Reshaping a minibinder against 6-carboxy-5,6,7,8-tetrahydropterin synthase

The binder covers a patch of strands and loops on 6-carboxy-5,6,7,8-tetrahydropterin synthase from Candidatus Thioglobus sp. Small alanine, serine and glycine residues lie among histidines on the strands, while the adjoining loops present arginine, leucine, histidine, glutamine and tyrosine. None of these binders has been made or assayed, and every structure and outcome is a computed prediction.

Target sequence: MFVLKIVTDFASAHSLRDYPGDCARLHGHNWTVEMLVESEVLNDVGIAIDFREIKKQTKAVAKRLDHQYLNDIAPFDKLNPTAENIAKYFYEEVGQLINNQDVRVREVIIWETSRASVSYSQGKS

Starting binder, 92 residues: GEEEEEEEELEEEFKQLMVIVEVFYYEILERETDKEKYRRLYKEVYSRMSKREAARDYGSEFLEKFNEILEEYVKNGQKDPDKFFNDLLDLL

Predicted starting complex, target first:
Amino acid sequence: MFVLKIVTDFASAHSLRDYPGDCARLHGHNWTVEMLVESEVLNDVGIAIDFREIKKQTKAVAKRLDHQYLNDIAPFDKLNPTAENIAKYFYEEVGQLINNQDVRVREVIIWETSRASVSYSQGKS
Amino acid sequence: GEEEEEEEELEEEFKQLMVIVEVFYYEILERETDKEKYRRLYKEVYSRMSKREAARDYGSEFLEKFNEILEEYVKNGQKDPDKFFNDLLDLL
């Protein structure tokens, strides 16, 4: 099993709906996205998937959120823009772009600060 | 202690507000046609924020006023970037 990892970032503002105390307050974060992709298969030159392809698709998803007030953009106009929901969003959206019979998104790690992160994964065994 | 924890909370809050200003600036710059005006406004705002950060010149009352400017901007649908920048400059 090969696991490839790329790291990218984006910045956003958000508010958490129905959060006790400060639910109306804005928060700003420079988010770090770690995208982990797995494969058991190498091509003829010994590559599972090009790092540039993972980076391209992860950055494309990040661009949708970058320098935005997340509460005004889908799906976060209805779903609270929590670190957990953002991690799941990247997992699902990048998976739709790169998953195939040989290659799949394994895990997304979202750092809200340099010291706090959320990991999302599915079907890990 | 308690005083050191309060200072850490204020510092973290100020840094979050600085990130929000940057987020709004880049969004404004992307959609507005008079880009040079907003580059000059942000350059001055950024300079003042950086000076306050280095001097630790931010108390809870200042941070509340800072947050109010940012919240008003989003509450009004991000429709008045000139007021947003002018209010920031008046505060900073």

The binder's first helix lays Val19, Ile20, Val23, Phe24 and Tyr26 across the patch. From its third helix, Glu64 forms a salt bridge with target Arg25, and Val74 rests on target Leu26 and Tyr69. Each round makes substitutions in the binder and compares the result with the template, the best design so far.

Round 1 tries Glu12Asp+Ile20Tyr, and predicted binding is sharply reduced. Binder Glu12 only grazes target Thr113, whereas Ile20 nestles against target Ala13, Leu26, His27 and Gly28. The variant cannot be placed reliably on the target. An aromatic ring may be too large for the isoleucine's site, although this pair does not separate the two substitutions.

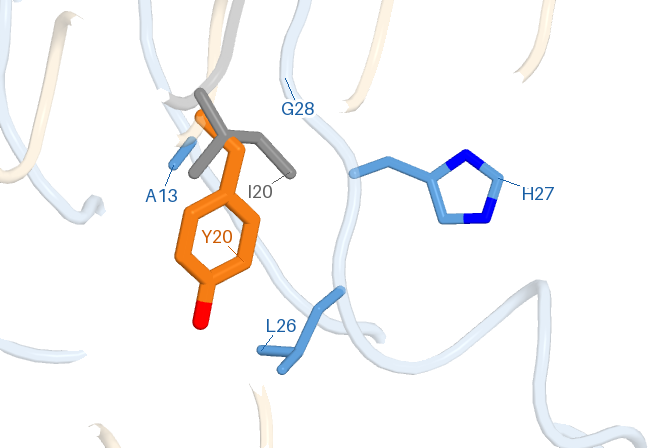
Ile20Tyr beside target Ala13, Leu26, His27 and Gly28, with the old side chain in gray, the new one in orange and target residues in blue. Only one of the repeated predictions is pictured each time, with dashes for its possible hydrogen bonds; the discussion ignores those that don't recur across predictions.

In round 2, Gln16Glu+Gln78Phe improves predicted binding. On the first helix, Gln16 only skims target His27, Gly28 and His29, while its replacement settles against Gly28. In a binder loop, Gln78 hardly reaches target Tyr69 and Asp72, but phenylalanine packs against Tyr69, a natural partner for an aromatic ring. Binder Glu22 also gains contact with target His67. Either substitution could be responsible, and both enter the template.

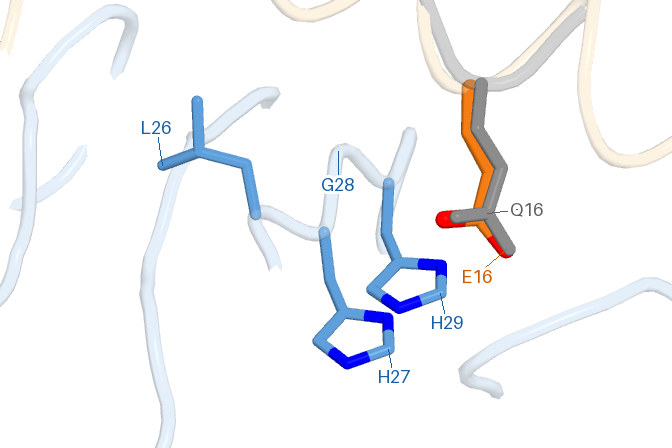
Gln16Glu near target His27, Gly28 and His29.

Round 3 makes Glu16Asp alone, and the design ranks lower. Aspartate keeps the charge but is one carbon shorter. It retains the contact with target Gly28, adds one with His27 and hydrogen bonds to the Gly28 backbone. These contacts do not explain the decline, though aspartate's weaker tendency to form helices could contribute. The template keeps Glu16.

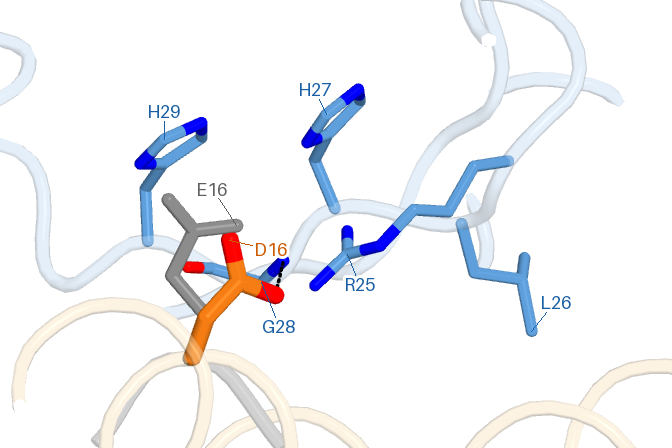
Glu16Asp near target His27 and Gly28.

With Glu16Arg+Asn67Leu in round 4, predicted binding is essentially unchanged. Arginine gives up the packing on target Gly28 and only brushes that strand. On the third helix, leucine lies against target Arg25 and Leu26, which asparagine scarcely reaches, and binder Glu64 and Glu71 gain salt bridges to Arg25. A loss at one site may offset a gain at the other. Neither substitution is kept.

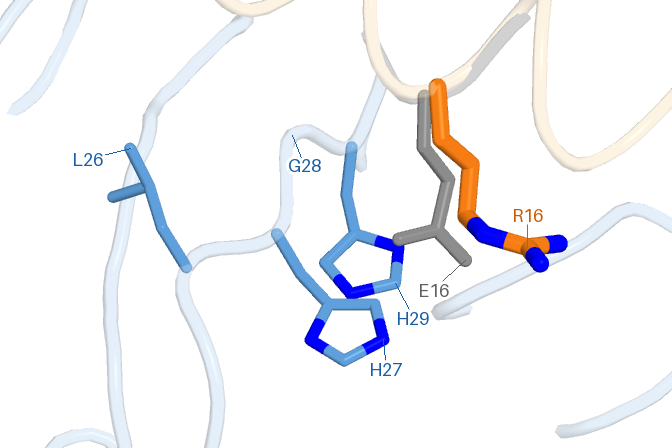
Glu16Arg near target His27, Gly28 and His29.

Round 5 introduces Glu8Ile+Glu16Phe, which ranks far lower. Binder position 8 stays at the fringe of target Arg115 with either side chain. Phe16 spreads beyond target Gly28 to His29 and Thr113, but binder Val23 loses target Ala11, and binder Glu71 loses target Leu26. The ring may shift the binder's seating, or two new hydrophobic groups may suit these positions poorly. The template stands.

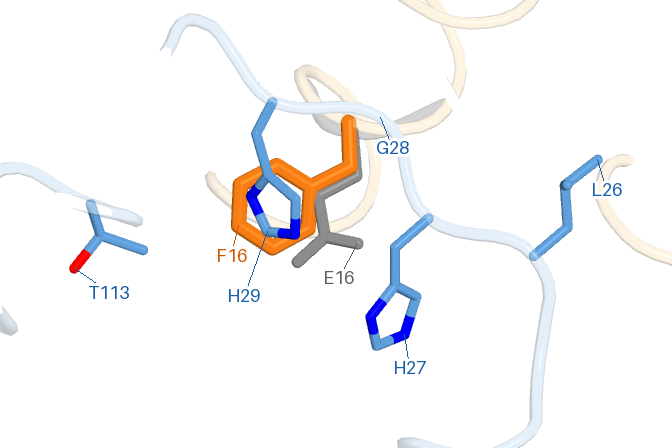
Glu16Phe near target Gly28, His29 and Thr113.

Glu16Gln+Phe78Tyr, in round 6, reduces predicted binding. The restored glutamine lies against target Gly28 and His29. Tyrosine's hydroxyl allows a hydrogen bond to target Asp72, but the packing that phenylalanine makes on target Tyr69 disappears, and binder Val23 slips off target Ala11. Trading ring packing for a polar bond may be a poor exchange, though the change at position 16 could also be the cause. Glu16 and Phe78 stay.

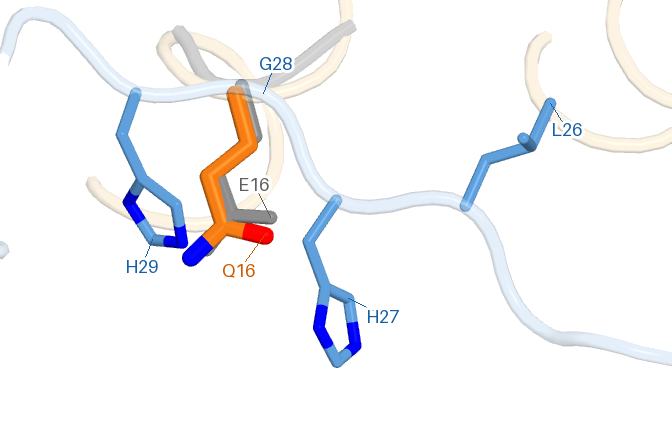
Glu16Gln near target Gly28 and His29.

Round 7 tests Glu71Met, and the ranking holds about level. Glutamate on the third helix already rests on target Leu26, and methionine keeps that contact while reaching target Ala24. The extra nonpolar contact brings no clear predicted benefit, so the template retains Glu71.

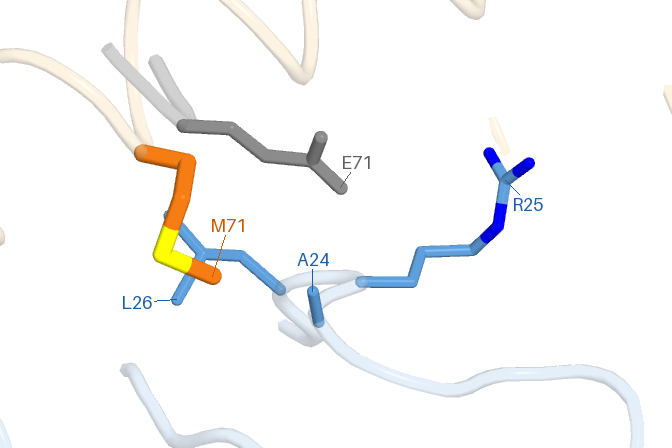
Glu71Met near target Ala24 and Leu26.

For Val23Leu+Leu70Phe in round 8, predicted binding is greatly reduced. Binder Val23 sits among target Ala11, Ser12, Ala13, His67 and Gln68, while binder Leu70 is only at the edge of target Leu26. With both enlarged, no dependable binding arrangement emerges. Valine's closely surrounded site may lack room for leucine, but the phenylalanine could also be disruptive. Both are dropped.

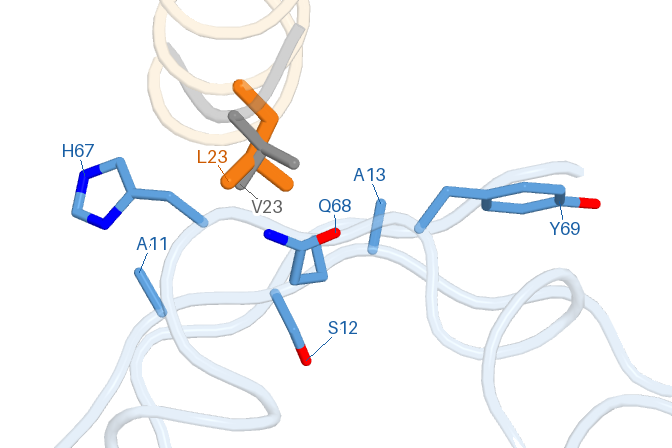
Val23Leu among target Ala11, Ser12, Ala13, His67 and Gln68.

Round 9 brings Val19His+Tyr26Ser, and the design ranks much lower. Histidine still lies on target Gly28 and His29, serine still touches target His67, and binder Glu27 gains a hydrogen bond to the backbone of target Tyr69. The partners alone do not account for the drop. Plausibly, a polar ring fits the flat glycine surface less well than valine, or serine covers too little of His67. The template is unchanged.

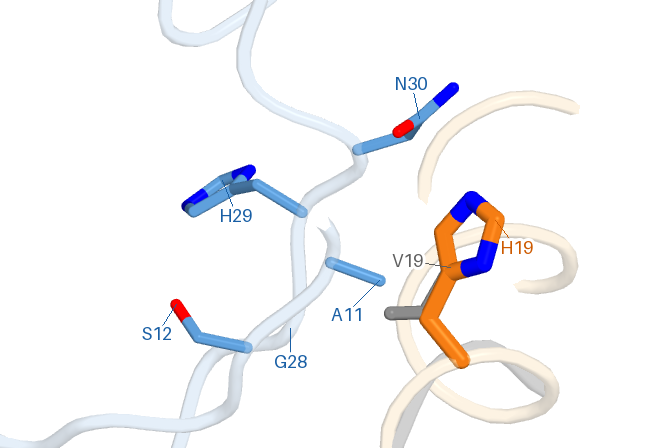
Val19His near target Gly28 and His29.

In round 10, Val23Leu+Val74Ile reduces predicted binding steeply. Each substitution adds just one carbon, to the valine facing target Ala11, Ser12 and Ala13 and to the valine on target Leu26 and Tyr69. Yet the variant has no trustworthy placement. Leu23 is shared with round 8, which makes crowding there a reasonable suspicion without proving it. Both valines remain.

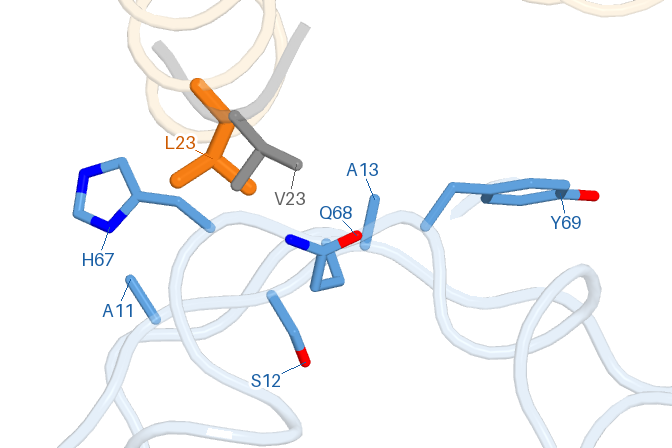
Val23Leu beside target Ala11, Ser12, Ala13, His67 and Gln68.

Round 11 combines Ile20Tyr+Val74Trp and ranks far below the template. Both original side chains touch target Leu26, from different helices, and with large rings in their place the complex cannot be modelled with confidence. Overfilling the space around that leucine is a likely reason, though the share of each ring is unknown. Neither is carried forward.

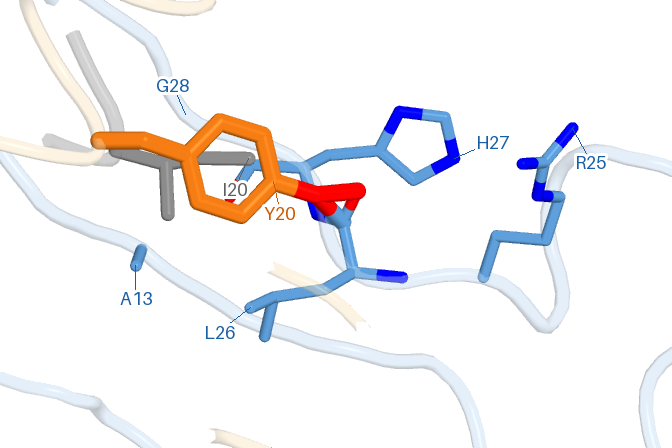
Ile20Tyr near target Ala13, Leu26, His27 and Gly28.

With Glu13Ile+Asn67Gln in round 12, the design ranks higher. Binder Glu13 surrenders a salt bridge to target Arg25, and isoleucine finds no lasting partner. Binder Gln67, one carbon longer than asparagine, now lies along target Arg25 and hydrogen bonds to the backbone of target Leu26. Binder Glu64 and Glu71 pick up salt bridges to Arg25, as they do in round 4 without a net gain. Glutamine's backbone bond is an appealing explanation, but it is not tested alone. Both substitutions join the template.

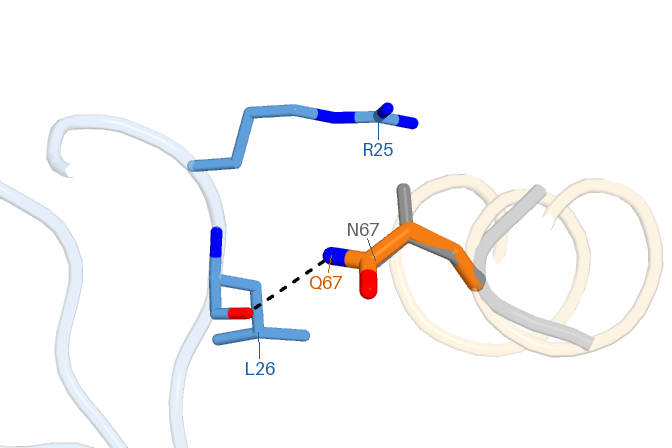
Asn67Gln near target Arg25 and Leu26.

Round 13 makes Glu27Met, and predicted binding is improved. Glutamate at this first-helix position makes only glancing contact with target His67. Methionine packs against target Gln68 and Tyr69, and binder Glu30 gains a hydrogen bond to Gln68. A flexible, nonpolar chain probably suits the tyrosine ring better than a charged group does. This gain belongs to a single substitution, and Met27 enters the template.

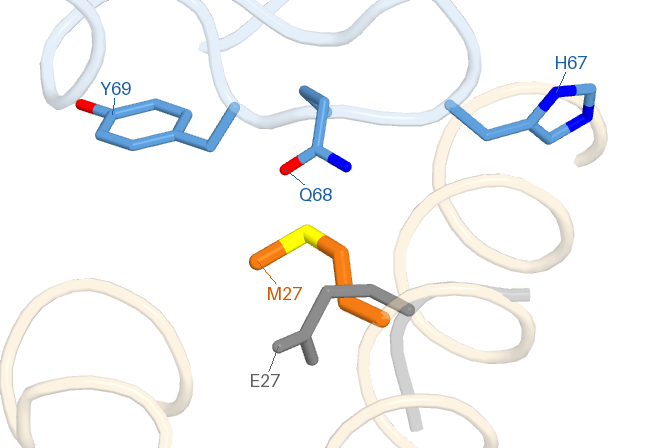
Glu27Met near target His67, Gln68 and Tyr69.

Val19Ala+Val74Leu, in round 14, leaves predicted binding heavily reduced. One substitution shrinks the side chain covering target Gly28 and His29, and the other enlarges the one on target Leu26 and Tyr69. No reliable placement results. A gap at the first site, crowding at the second, or both could be responsible, and the template keeps its valines.

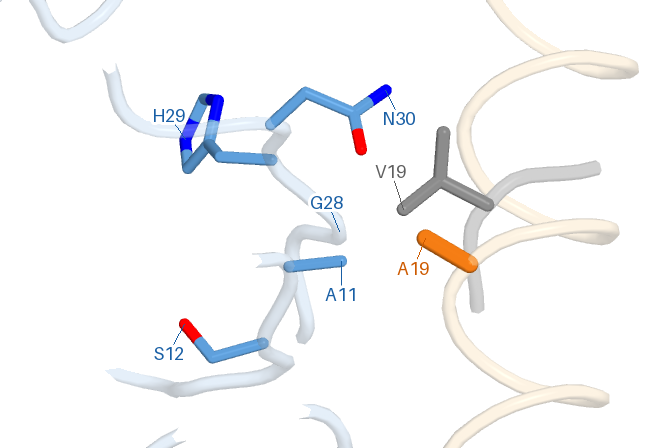
Val19Ala near target Gly28 and His29.

Round 16's position is not needed to read round 15, which tries Ile20Tyr by itself and ranks far lower. The isoleucine's fit against target Ala13, Leu26, His27 and Gly28 again gives way to an uncertain complex. Tyrosine alone is therefore enough to cause a large predicted loss, probably through its bulk. Rounds 1 and 11 consequently say little about the substitutions that accompany it there. Ile20 stays.

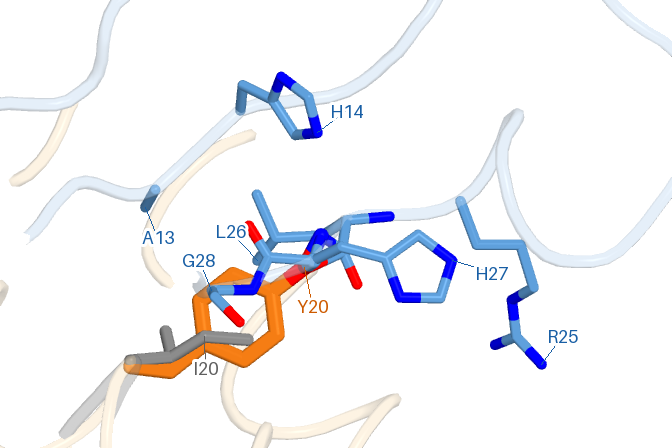
Ile20Tyr among target Ala13, Leu26, His27 and Gly28.

In round 16, Ile20Ser reduces predicted binding. Serine hydrogen bonds to the backbone of target Gly28 but gives up isoleucine's packing. Binder Glu16 draws closer to target His27, Gly28 and His29, while binder Glu30 loses its bond to target Gln68. The new polar contacts apparently cannot replace a well-filled nonpolar site. The drop is milder than with tyrosine, suggesting that underfilling costs less than overfilling. The template keeps isoleucine.

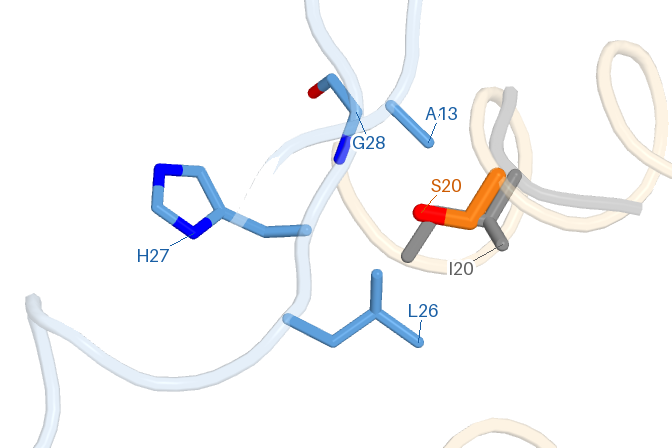
Ile20Ser near target Ala13, Leu26, His27 and Gly28.

Round 17 pairs Glu22Tyr+Glu64Asp, and the design ranks lower. Tyrosine preserves glutamate's packing and hydrogen bond with target His67 and also reaches target Ala11. The shorter Asp64 loses the salt bridge to target Arg25, and the bond from binder Glu30 to target Gln68 goes too. The missing salt bridge is a plausible cause, although tyrosine cannot be ruled out. Neither substitution is adopted.

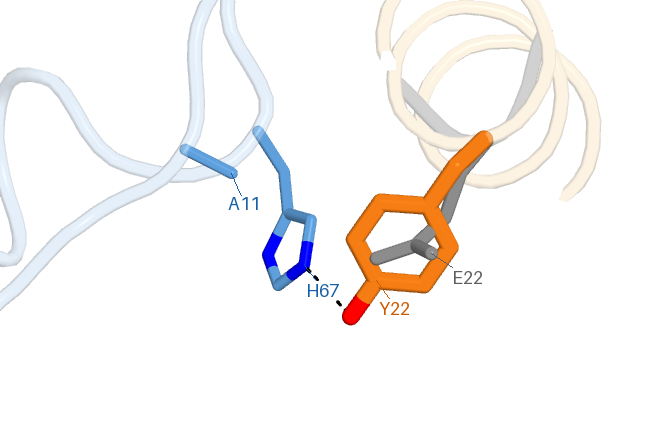
Glu22Tyr near target Ala11 and His67.

With Glu22Asp in round 18, predicted binding is about the same. Aspartate keeps the hydrogen bond to target His67 without glutamate's packing, and binder Glu30 again loses its bond to target Gln68. Neither lost contact seems to matter much here. The template retains Glu22.

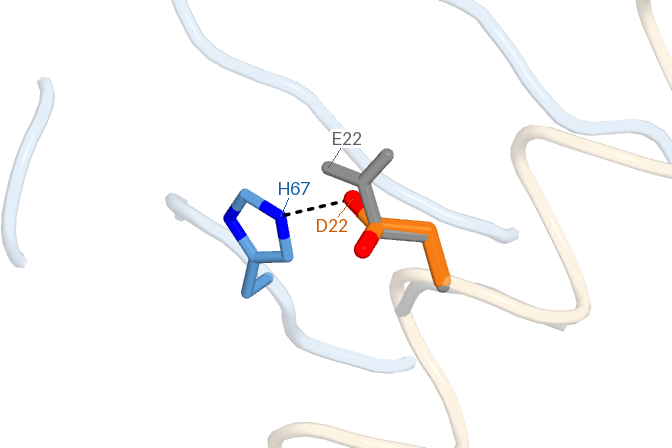
Glu22Asp near target His67.

The best design is the template from round 13, carrying Glu13Ile+Gln16Glu+Glu27Met+Asn67Gln+Gln78Phe. It ranks far higher than the starting binder, and its interface is modelled with confidence.

Final binder: GEEEEEEEELEEIFKELMVIVEVFYYMILERETDKEKYRRLYKEVYSRMSKREAARDYGSEFLEKFQEILEEYVKNGFKDPDKFFNDLLDLL

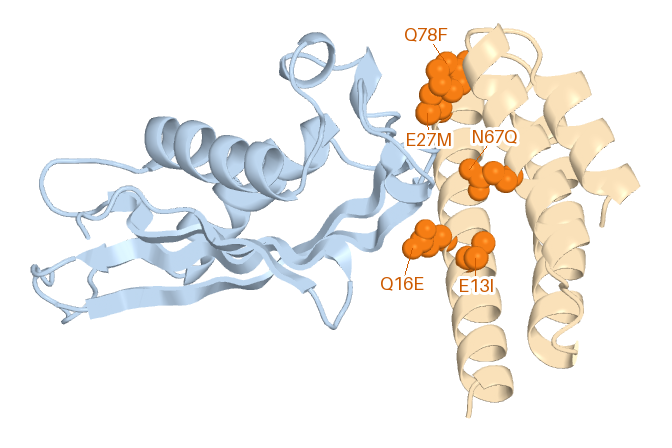
The whole final complex, with the target in pale blue, the binder in pale orange and the side chains that differ from the start as orange spheres.

For this target, the predictions favor compact nonpolar side chains at the center of the interface. The clearest case is binder Ile20, against target Ala13, Leu26, His27 and Gly28, where both tyrosine and serine rank lower. Binder Val19, Val23 and Val74 also appear worth keeping, although their replacements are only tried in pairs. Binder Phe24 and Tyr26 add aromatic cover over target Leu26 and His67, respectively.

Around that center, the predictions favor nonpolar packing on target Tyr69, from binder Met27 and probably Phe78. Target Arg25 is met by binder Glu64 and Glu71, though methionine serves about as well at position 71, and binder Gln67 reaches the neighboring backbone. Glutamate is preferred to aspartate at binder position 16, beside target His27, while either acid suits position 22, beside target His67. The changes to avoid, on these predictions, are enlarging the central side chains and giving up close nonpolar packing for a hydrogen bond.